How can a binder grip a patch made mostly of β-strands and their neighbouring loops, where greasy side chains lie among charged groups and backbone atoms? That is the problem posed by this site on a lipocalin-like domain-containing protein from Hymenobacter. The binder is a nanobody, and all structures and binding effects described here are computed, not measured.

The target sequence: MRNLFTRTVLFALFLATPAALTSCQDPIDCGCTPPPVEPVTSAALTRIATWWLNEASNAGQTTSTDAIKDRYSMQFKPDGTYTQTMLADGTTYAGAWMLMGTDNRILHLTDHKGAAQEYNVDGVNADKLVYRRAGKNNQSDIFSFGATRK

The starting nanobody: QVQLVESGGSLVQPGGSLRLSCAASGRTDSIRLVGWFRQAPGKEREFVAAINWRLGAANYADSAKGRFTLSRDNTKNTVYLQMNSLKPDDTAVYYCAATTKLGFEVGEDSFDYWGQGTQVTVSS

Folding the sequences together gives this model.
């Protein structure tokens, strides 16, 4: 008879059910707080005087900085023009730009010959501009620009 | 202040062509973009095409690419939408719009000035 009451005390210990598994307290390693998504706007695109191509991915192959073939910079001006500058020799190409599509996610470029190129904008902020287009082998061509030349 | 007047809307047969005009007046030197939008019965107004006023560079919605051409007459402050290979799905009221705001964004909310609209009907 006396041993049955000790089981009741052990039963009360097993009813402690903390739900501690529902929260993430470490922002470094779990991504529980996704990075802020800034709006794509003409102001964000033109705020940085020169966008430097710092990384390019083609067919899953990533090149960086001076390893980038035909590396260039971009200037997007408030008057609707852009300048592309080839970094090897300083040759410039000019054209026109517009933002279109849902949430301005399509960057439309018209070159000096009237040819159009469209890119999907992944994002633009004070430090980075990233856009992409369809490439070979069901891979995207991805162009990552920075506010500083790396 | 900018005023816009559309003209050229008509009834046409499928496969036909139409040319819409948008005449701008007032402070036309402040215009950055002119665009065409359309609204079919029971649908939201949608983007068709836009042109950079100074540079003449044009951009098209997917539904317009290859069939519609947007151009500016430099001497008349007038924008033309040439519509070829018209389909019944192109039936709508077509609106000309302009903006003087900073930026080159072709979303409907970017446009400050609107014309009255012109009806295009493509009968089967």
């Amino acid at each position: 008879m006396r041993n049955l009451f000790t089981r009741t005390v052990l039963f009360a210990l097993f009813l402690a059910t903390p739900a501690a598994l529902t929260s993430c307290q470490d922002p470094i390693d779990c991504g529980c707080t996704p990075p802020p998504v800034e709006p794509v706007t003409s102001a964000a695109l033109t705020r940085i005087a020169t966008w430097w191509l710092n990384e390019a991915s083609n067919a899953g192959q990533t090149t960086s900085t001076d390893a980038i073939k035909d590396r260039y910079s971009m200037q997007f001006k408030p008057d609707g023009t852009y300048t592309q500058t080839m970094l090897a020799d300083g040759t410039t190409y000019a054209g026109a730009w517009m933002l279109m599509g849902t949430d301005n996610r399509i960057l439309h470029l018209t070159d000096h010959k009237g040819a159009a190129q469209e890119y999907n904008v992944d994002g633009v902020n004070a430090d980075k501009l990233v856009y992409r287009r369809a490439g070979k082998n069901n891979q995207s061509d991805i162009f990552s620009f920075g506010a500083t030349r790396k | 202040q900018v005023q816009l007047v559309e003209s050229g809307g008509s009834l046409v047969q499928p496969g036909g062509s139409l040319r819409l005009s948008c005449a701008a007046s007032g402070r036309t030197d402040s215009i950055r973009l002119v665009g065409w939008f359309r609204q079919a019965p029971g649908k939201e107004r949608e983007f068709v095409a836009a042109i950079n006023w100074r540079l003449g560079a044009a951009n098209y919605a997917d539904s317009a690419k290859g069939r519609f051409t947007l151009s500016r007459d430099n001497t008349k402050n007038t924008v033309y939408l040439q519509m070829n290979s018209l389909k019944p799905d192109d039936t709508a009221v077509y609106y000309c719009a302009a903006t003087t705001k900073l930026g080159f964004e072709v979303g409907e909310d970017s446009f400050d000035y609107w014309g009255q609209g012109t009806q295009v009907t493509v009968s089967s």

Numbering runs sequentially along each chain, without an antibody scheme. Every replacement is made in the binder and compared with the baseline, the best design so far.

## Round 1: position 104

What does p.Phe104Tyr do? In CDR3, Phe104 packs against the target's Asp79, Gly80, Trp97 and Met98, while its backbone hydrogen-bonds to target Ser42 and Leu99. Predicted binding is essentially unchanged, so the baseline stays. Tyrosine keeps these contacts and adds a hydrogen bond to the Asp79 backbone, which may only repay the cost of taking its hydroxyl out of water.

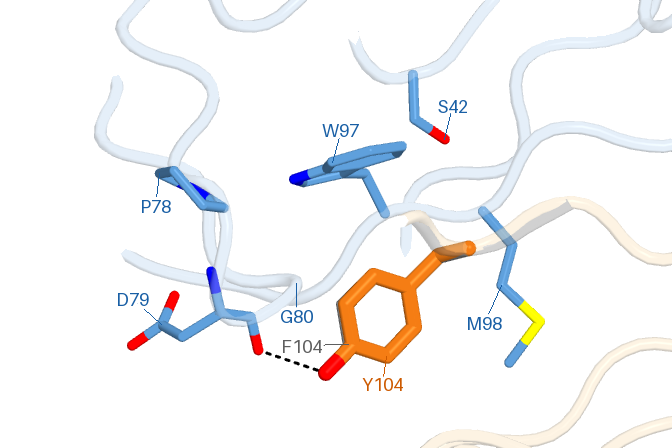
p.Phe104Tyr near target Asp79, Gly80, Trp97 and Met98, with the old side chain gray, the new one orange and the target blue. Each close-up shows one of several predicted models, with close polar atoms joined by dashes; only those that persist from model to model count as bonds in the text.

## Round 2: position 104

How does p.Phe104Lys fare, putting a flexible, charged chain where the ring meets target Trp97 and Met98? It is predicted to impair binding severely. No reliable binding arrangement emerges. Despite the nearby target Asp79, the spot probably favors a broad, uncharged surface.

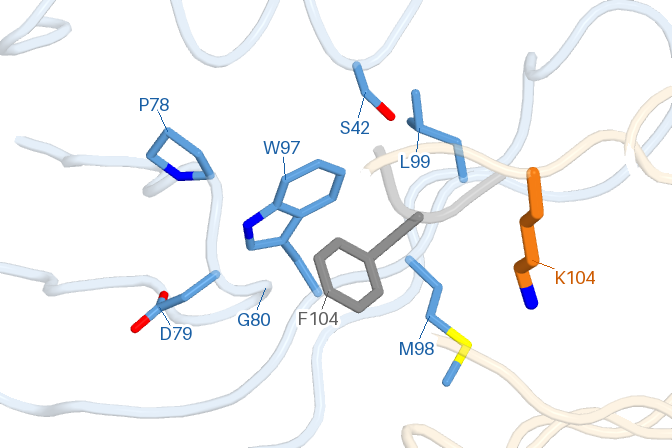
p.Phe104Lys laid onto the earlier design's pose, near target Asp79, Trp97 and Met98.

## Round 3: position 106

What follows from p.Val106Phe? Val106 of CDR3 rests on target Met100 and pairs backbone to backbone with target Leu99. The variant is predicted to bind far more weakly, and the model cannot place it with confidence. A large ring may crowd the pairing, whereas compact, β-branched valine suits an extended chain.

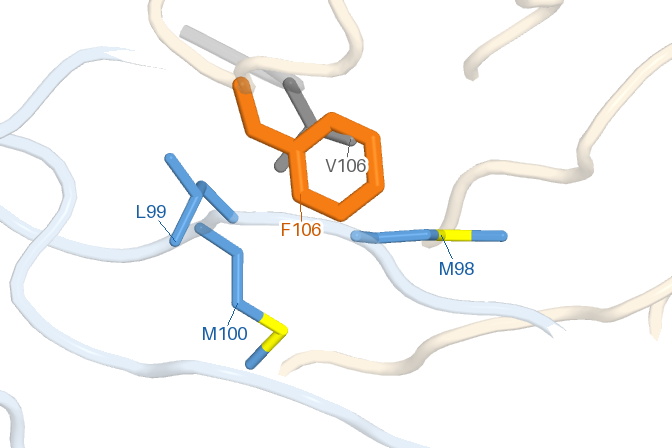
p.Val106Phe beside target Met98, Leu99 and Met100.

## Round 4: position 55

Does p.Leu55Ile matter, where CDR2 leans on target Thr81? The predicted effect is neutral, and leucine stays. Isoleucine only grazes target Gly80, Thr81 and Ala96, while binder Asn52 gains a hydrogen bond to the target's Asp79 backbone. These small changes may cancel.

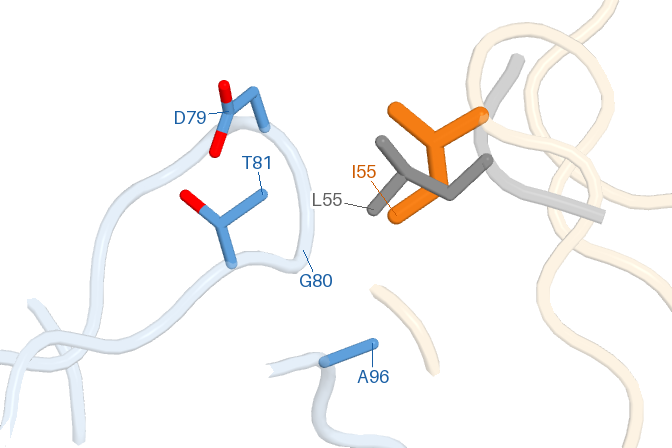
p.Leu55Ile near target Gly80, Thr81 and Ala96.

## Round 5: positions 51 and 104

What comes of p.Ile51Phe + p.Phe104Leu? Ile51 in CDR2 brushes target Met98, and Phe104 spans target Asp79, Gly80, Trp97 and Met98. The pair is inferior by the score. Phe51 makes no lasting target contact, and Leu104 keeps the backbone bonds but packs only on Trp97. Reduced packing is a plausible cause, though neither replacement is tested alone.

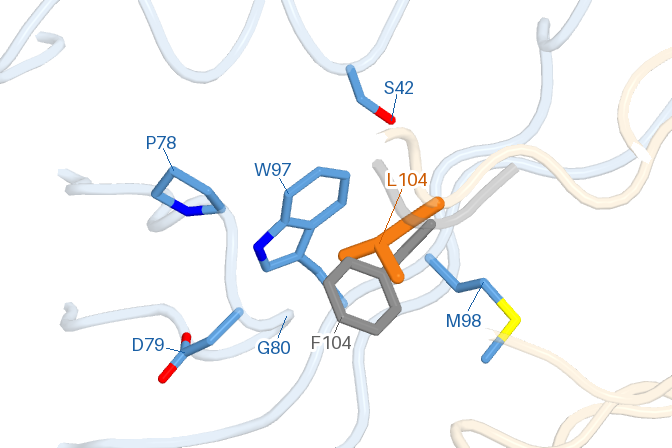
p.Phe104Leu near target Asp79, Gly80, Trp97 and Met98.

## Round 6: position 103

How does CDR3 respond to p.Gly103Pro, at a residue that lightly touches target Ser42? The replacement is predicted to diminish binding sharply, and the complex has no dependable geometry. Glycine allows backbone angles that proline forbids, and the loop may need them to position its next residues.

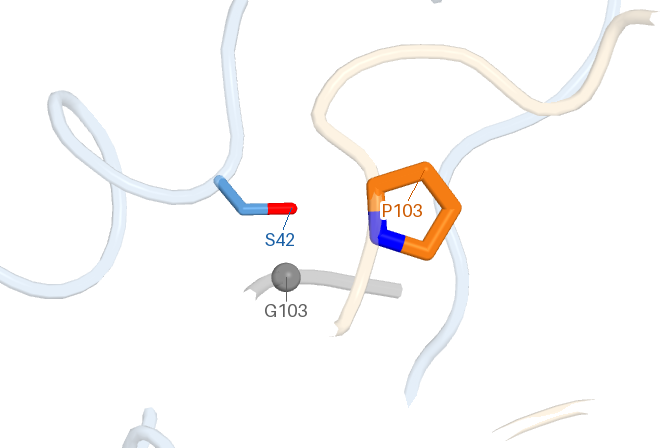
p.Gly103Pro laid onto the earlier design's pose, beside target Ser42.

## Round 7: position 32

What about p.Arg32Pro in CDR1, where arginine hydrogen-bonds to the backbone of target Pro78? The predicted effect is strongly negative, with no trustworthy placement on the target. Proline cannot donate a hydrogen bond and also restricts the loop, so either change could be responsible.

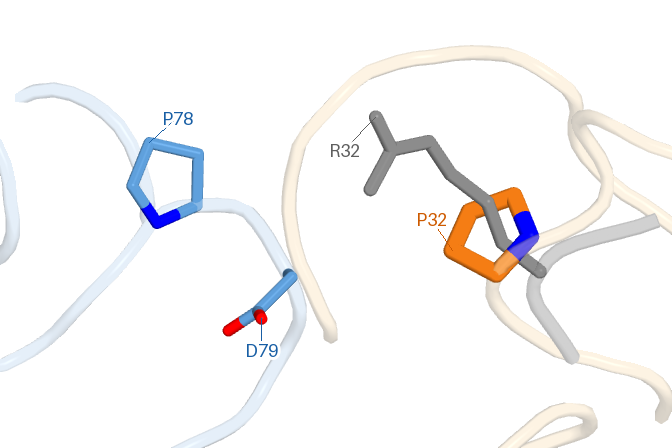
p.Arg32Pro near target Pro78 and Asp79.

## Round 8: position 52

What happens with p.Asn52His? Asn52 of CDR2 makes only glancing contact with target Asp79, Gly80 and Met98. The replacement is predicted to improve binding and enters the baseline. Histidine hydrogen-bonds to the Asp79 backbone and packs on Gly80, while binder Leu55 gains contact with target Ala96. Its flat, polar ring likely suits the backbone that glycine leaves exposed.

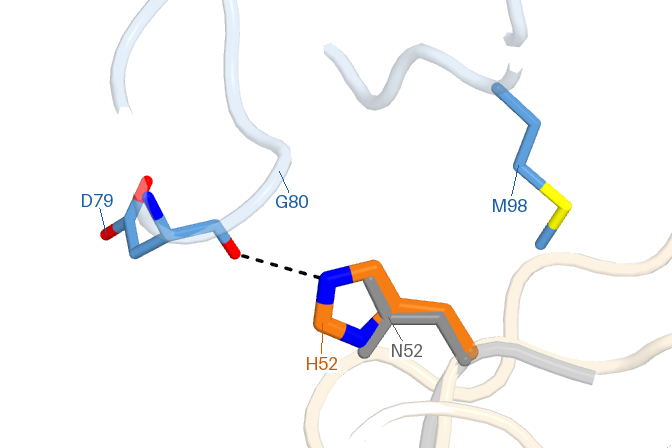
p.Asn52His near target Asp79, Gly80 and Met98.

## Round 9: position 58

How does p.Ala58Pro play out, where CDR2 skims target His108 and Thr110? The variant is predicted to bind more tightly and becomes the baseline. Proline makes the same faint contacts, so these do not explain the gain. It may steady the backbone in a shape suited to binding.

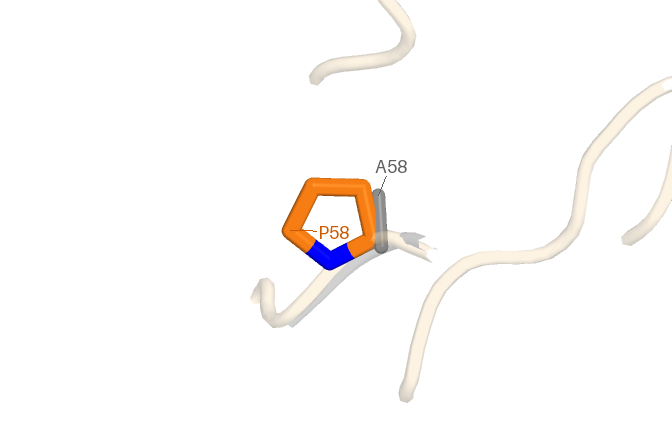
p.Ala58Pro, with no target residue close enough to be drawn.

## Round 10: position 104

What does p.Phe104Tyr do with His52 and Pro58 in place? Phe104 now packs on target Asp79, Gly80 and Trp97. The two designs are about level by the score, and phenylalanine stays. Tyrosine preserves the packing and again bonds to the Asp79 backbone, apparently for no net gain.

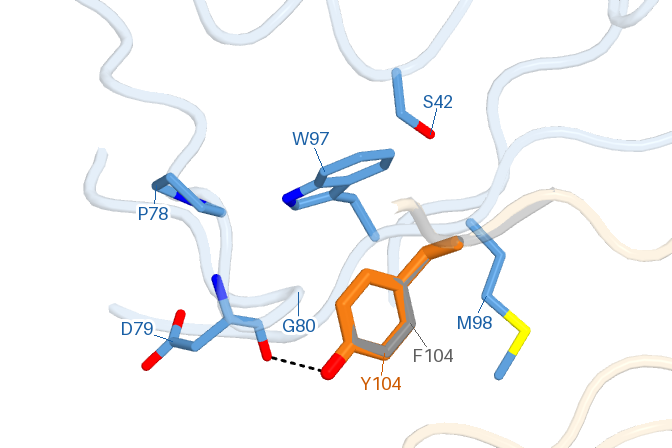
p.Phe104Tyr near target Asp79, Gly80 and Trp97.

## Round 11: positions 33 and 110

What is the effect of p.Leu33Ile + p.Ser110Arg? Leu33 in CDR1 lies against target Met98, while Ser110 in CDR3 has no stable target contact. Together they are predicted to boost binding, and both are carried forward. Ile33 still packs on Met98, binder Phe104 regains contact with it, and Arg110 forms no persistent contact. A snugger fit around the methionine is possible, but the credit cannot be assigned to either replacement.

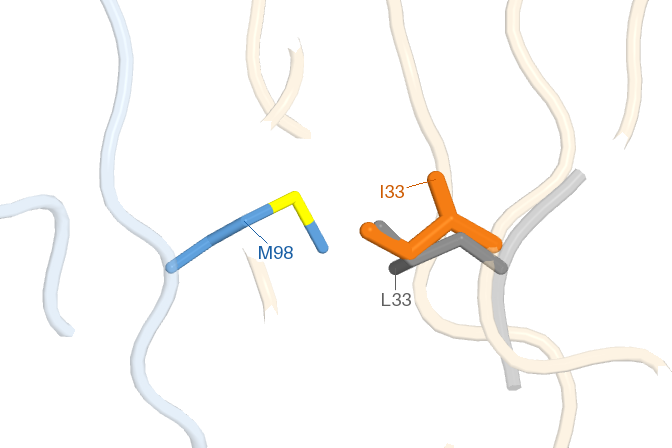
p.Leu33Ile beside target Met98.

## Round 12: positions 54 and 104

How does p.Arg54Lys + p.Phe104Tyr compare? Arg54 of CDR2 forms a salt bridge with target Asp79 in this baseline, and Phe104 covers target Asp79, Gly80, Trp97 and Met98. Predicted binding hardly moves, so neither is kept. Lysine loses the bridge and tyrosine adds its bond to the Asp79 backbone. The effects could offset each other, or both could be negligible.

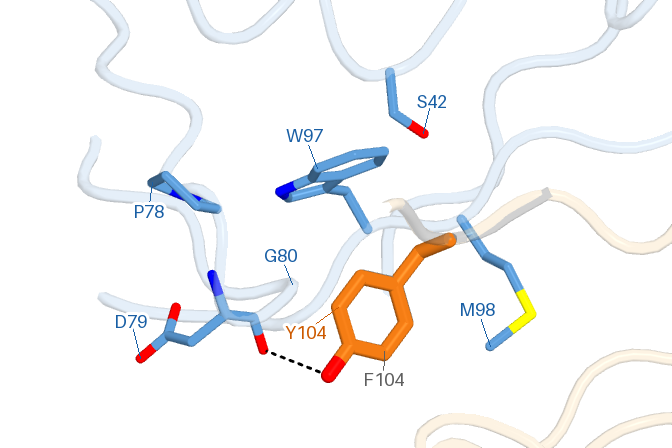
p.Phe104Tyr near target Asp79, Gly80, Trp97 and Met98.

## Round 13: position 52

Where does p.His52Met lead? His52 hydrogen-bonds to the target's Asp79 backbone and packs on target Gly80 and Met98. The variant is far inferior by the score, and its position on the target is uncertain. Methionine offers bulk, but probably lacks the flat shape and hydrogen-bond donor this spot favors.

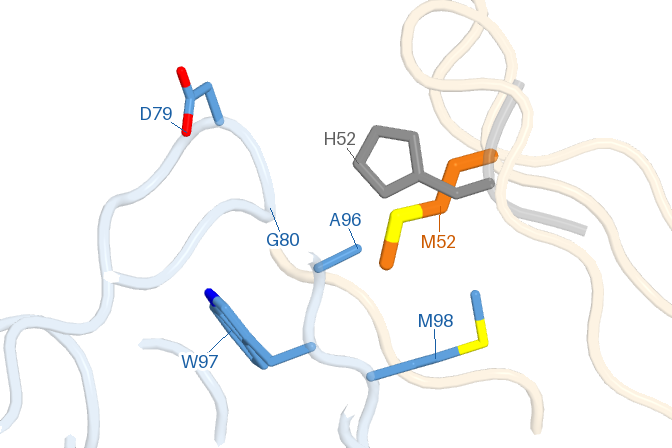
p.His52Met near target Asp79, Gly80 and Met98.

## Round 14: position 52

And p.His52Ser, which sets a small polar group in place of the ring touching target Asp79, Gly80 and Met98? It is predicted to impair binding greatly. Serine retains only slight contact with Met98 and seems too short to reach the rest. Alongside asparagine and methionine, this suggests that reach and polarity are needed together.

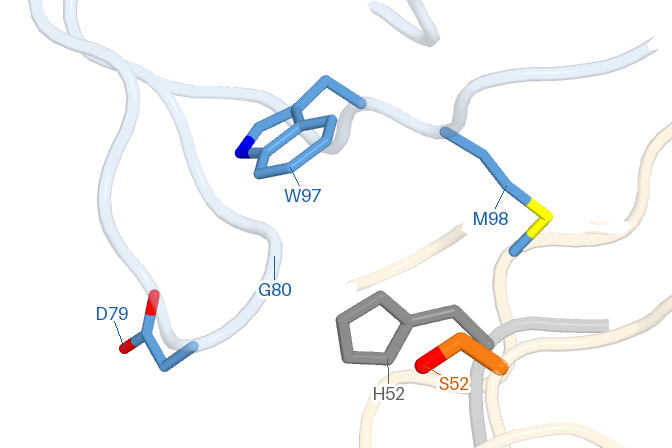
p.His52Ser near target Asp79, Gly80 and Met98.

## Round 15: position 104

What does p.Phe104Tyr do alone in this baseline, where the ring meets target Asp79, Gly80, Trp97 and Met98? Its predicted effect is neutral, and phenylalanine remains. The packing survives and the bond to the Asp79 backbone returns, suggesting that the shared ring is what counts.

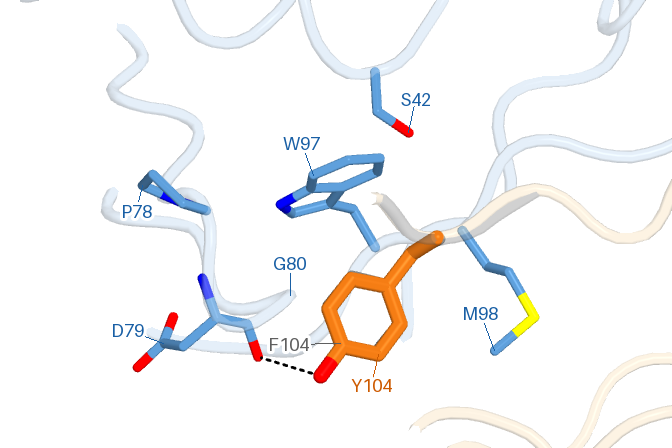
p.Phe104Tyr near target Ser42, Asp79, Trp97 and Met98.

## Round 16: position 54

What about p.Arg54Lys alone, at the salt bridge with target Asp79? The variant is predicted to bind about as well, and arginine stays. Lysine holds no steady contact, so the bridge appears to contribute little, perhaps because water competes for both charges.

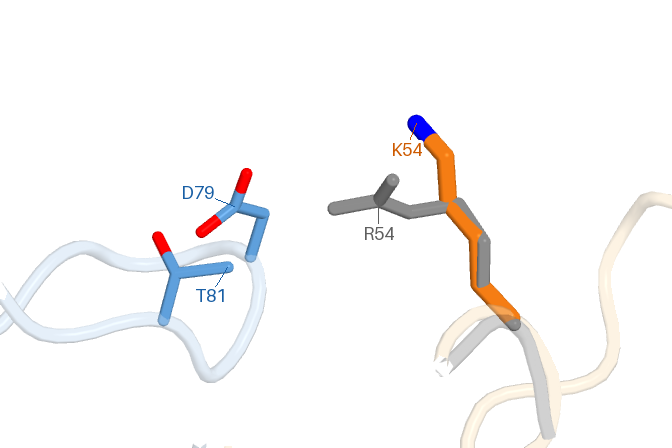
p.Arg54Lys near target Asp79 and Thr81.

## What this target wants

The best design carries p.Leu33Ile + p.Asn52His + p.Ala58Pro + p.Ser110Arg. It is predicted to bind far more tightly than the start, with a confidently modelled interface.

Its sequence: QVQLVESGGSLVQPGGSLRLSCAASGRTDSIRIVGWFRQAPGKEREFVAAIHWRLGAPNYADSAKGRFTLSRDNTKNTVYLQMNSLKPDDTAVYYCAATTKLGFEVGEDRFDYWGQGTQVTVSS

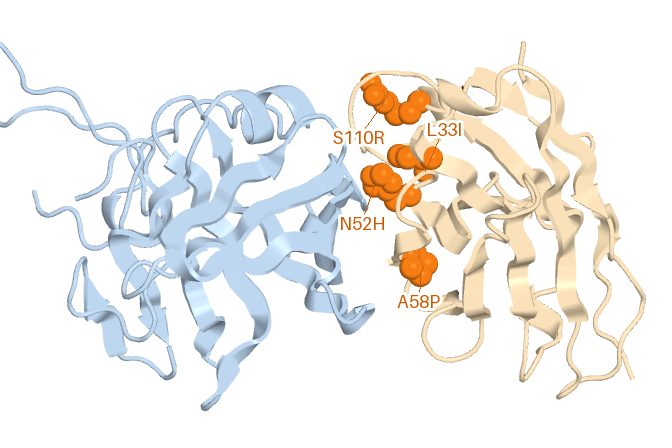
The final complex, with the target pale blue, the binder pale orange and the side chains that differ from the start as orange spheres.

The predictions favor a CDR3 that pairs its backbone with target Leu99, using an aromatic ring at binder position 104 over target Gly80, Trp97 and Met98, and a compact valine at 106 against target Met98 and Met100. Between them, binder Glu105 hydrogen-bonds to target Ser42, though it is never varied.

In CDR2, they favor histidine at 52, combining packing with a bond to the target's Asp79 backbone, and proline at 58, whose backbone hydrogen-bonds to target His108 in the final model. Leucine and isoleucine serve equally at 55, as do arginine and lysine at 54. In CDR1, Arg32 bonds to target Pro78 and Ile33 covers target Met98, although Ile33 is favored only jointly with binder Arg110. Binder Asn59 against target Met100 and His108, and the framework Lys65 bridge to target Glu118, persist untested.

The predictions disfavor lysine at binder position 104, a bulky ring at 106, methionine or serine at 52, and proline at 32 or 103. An extra hydrogen bond or salt bridge alone seems to count for little here, and polar contacts look most useful when the side chain also fits the surface.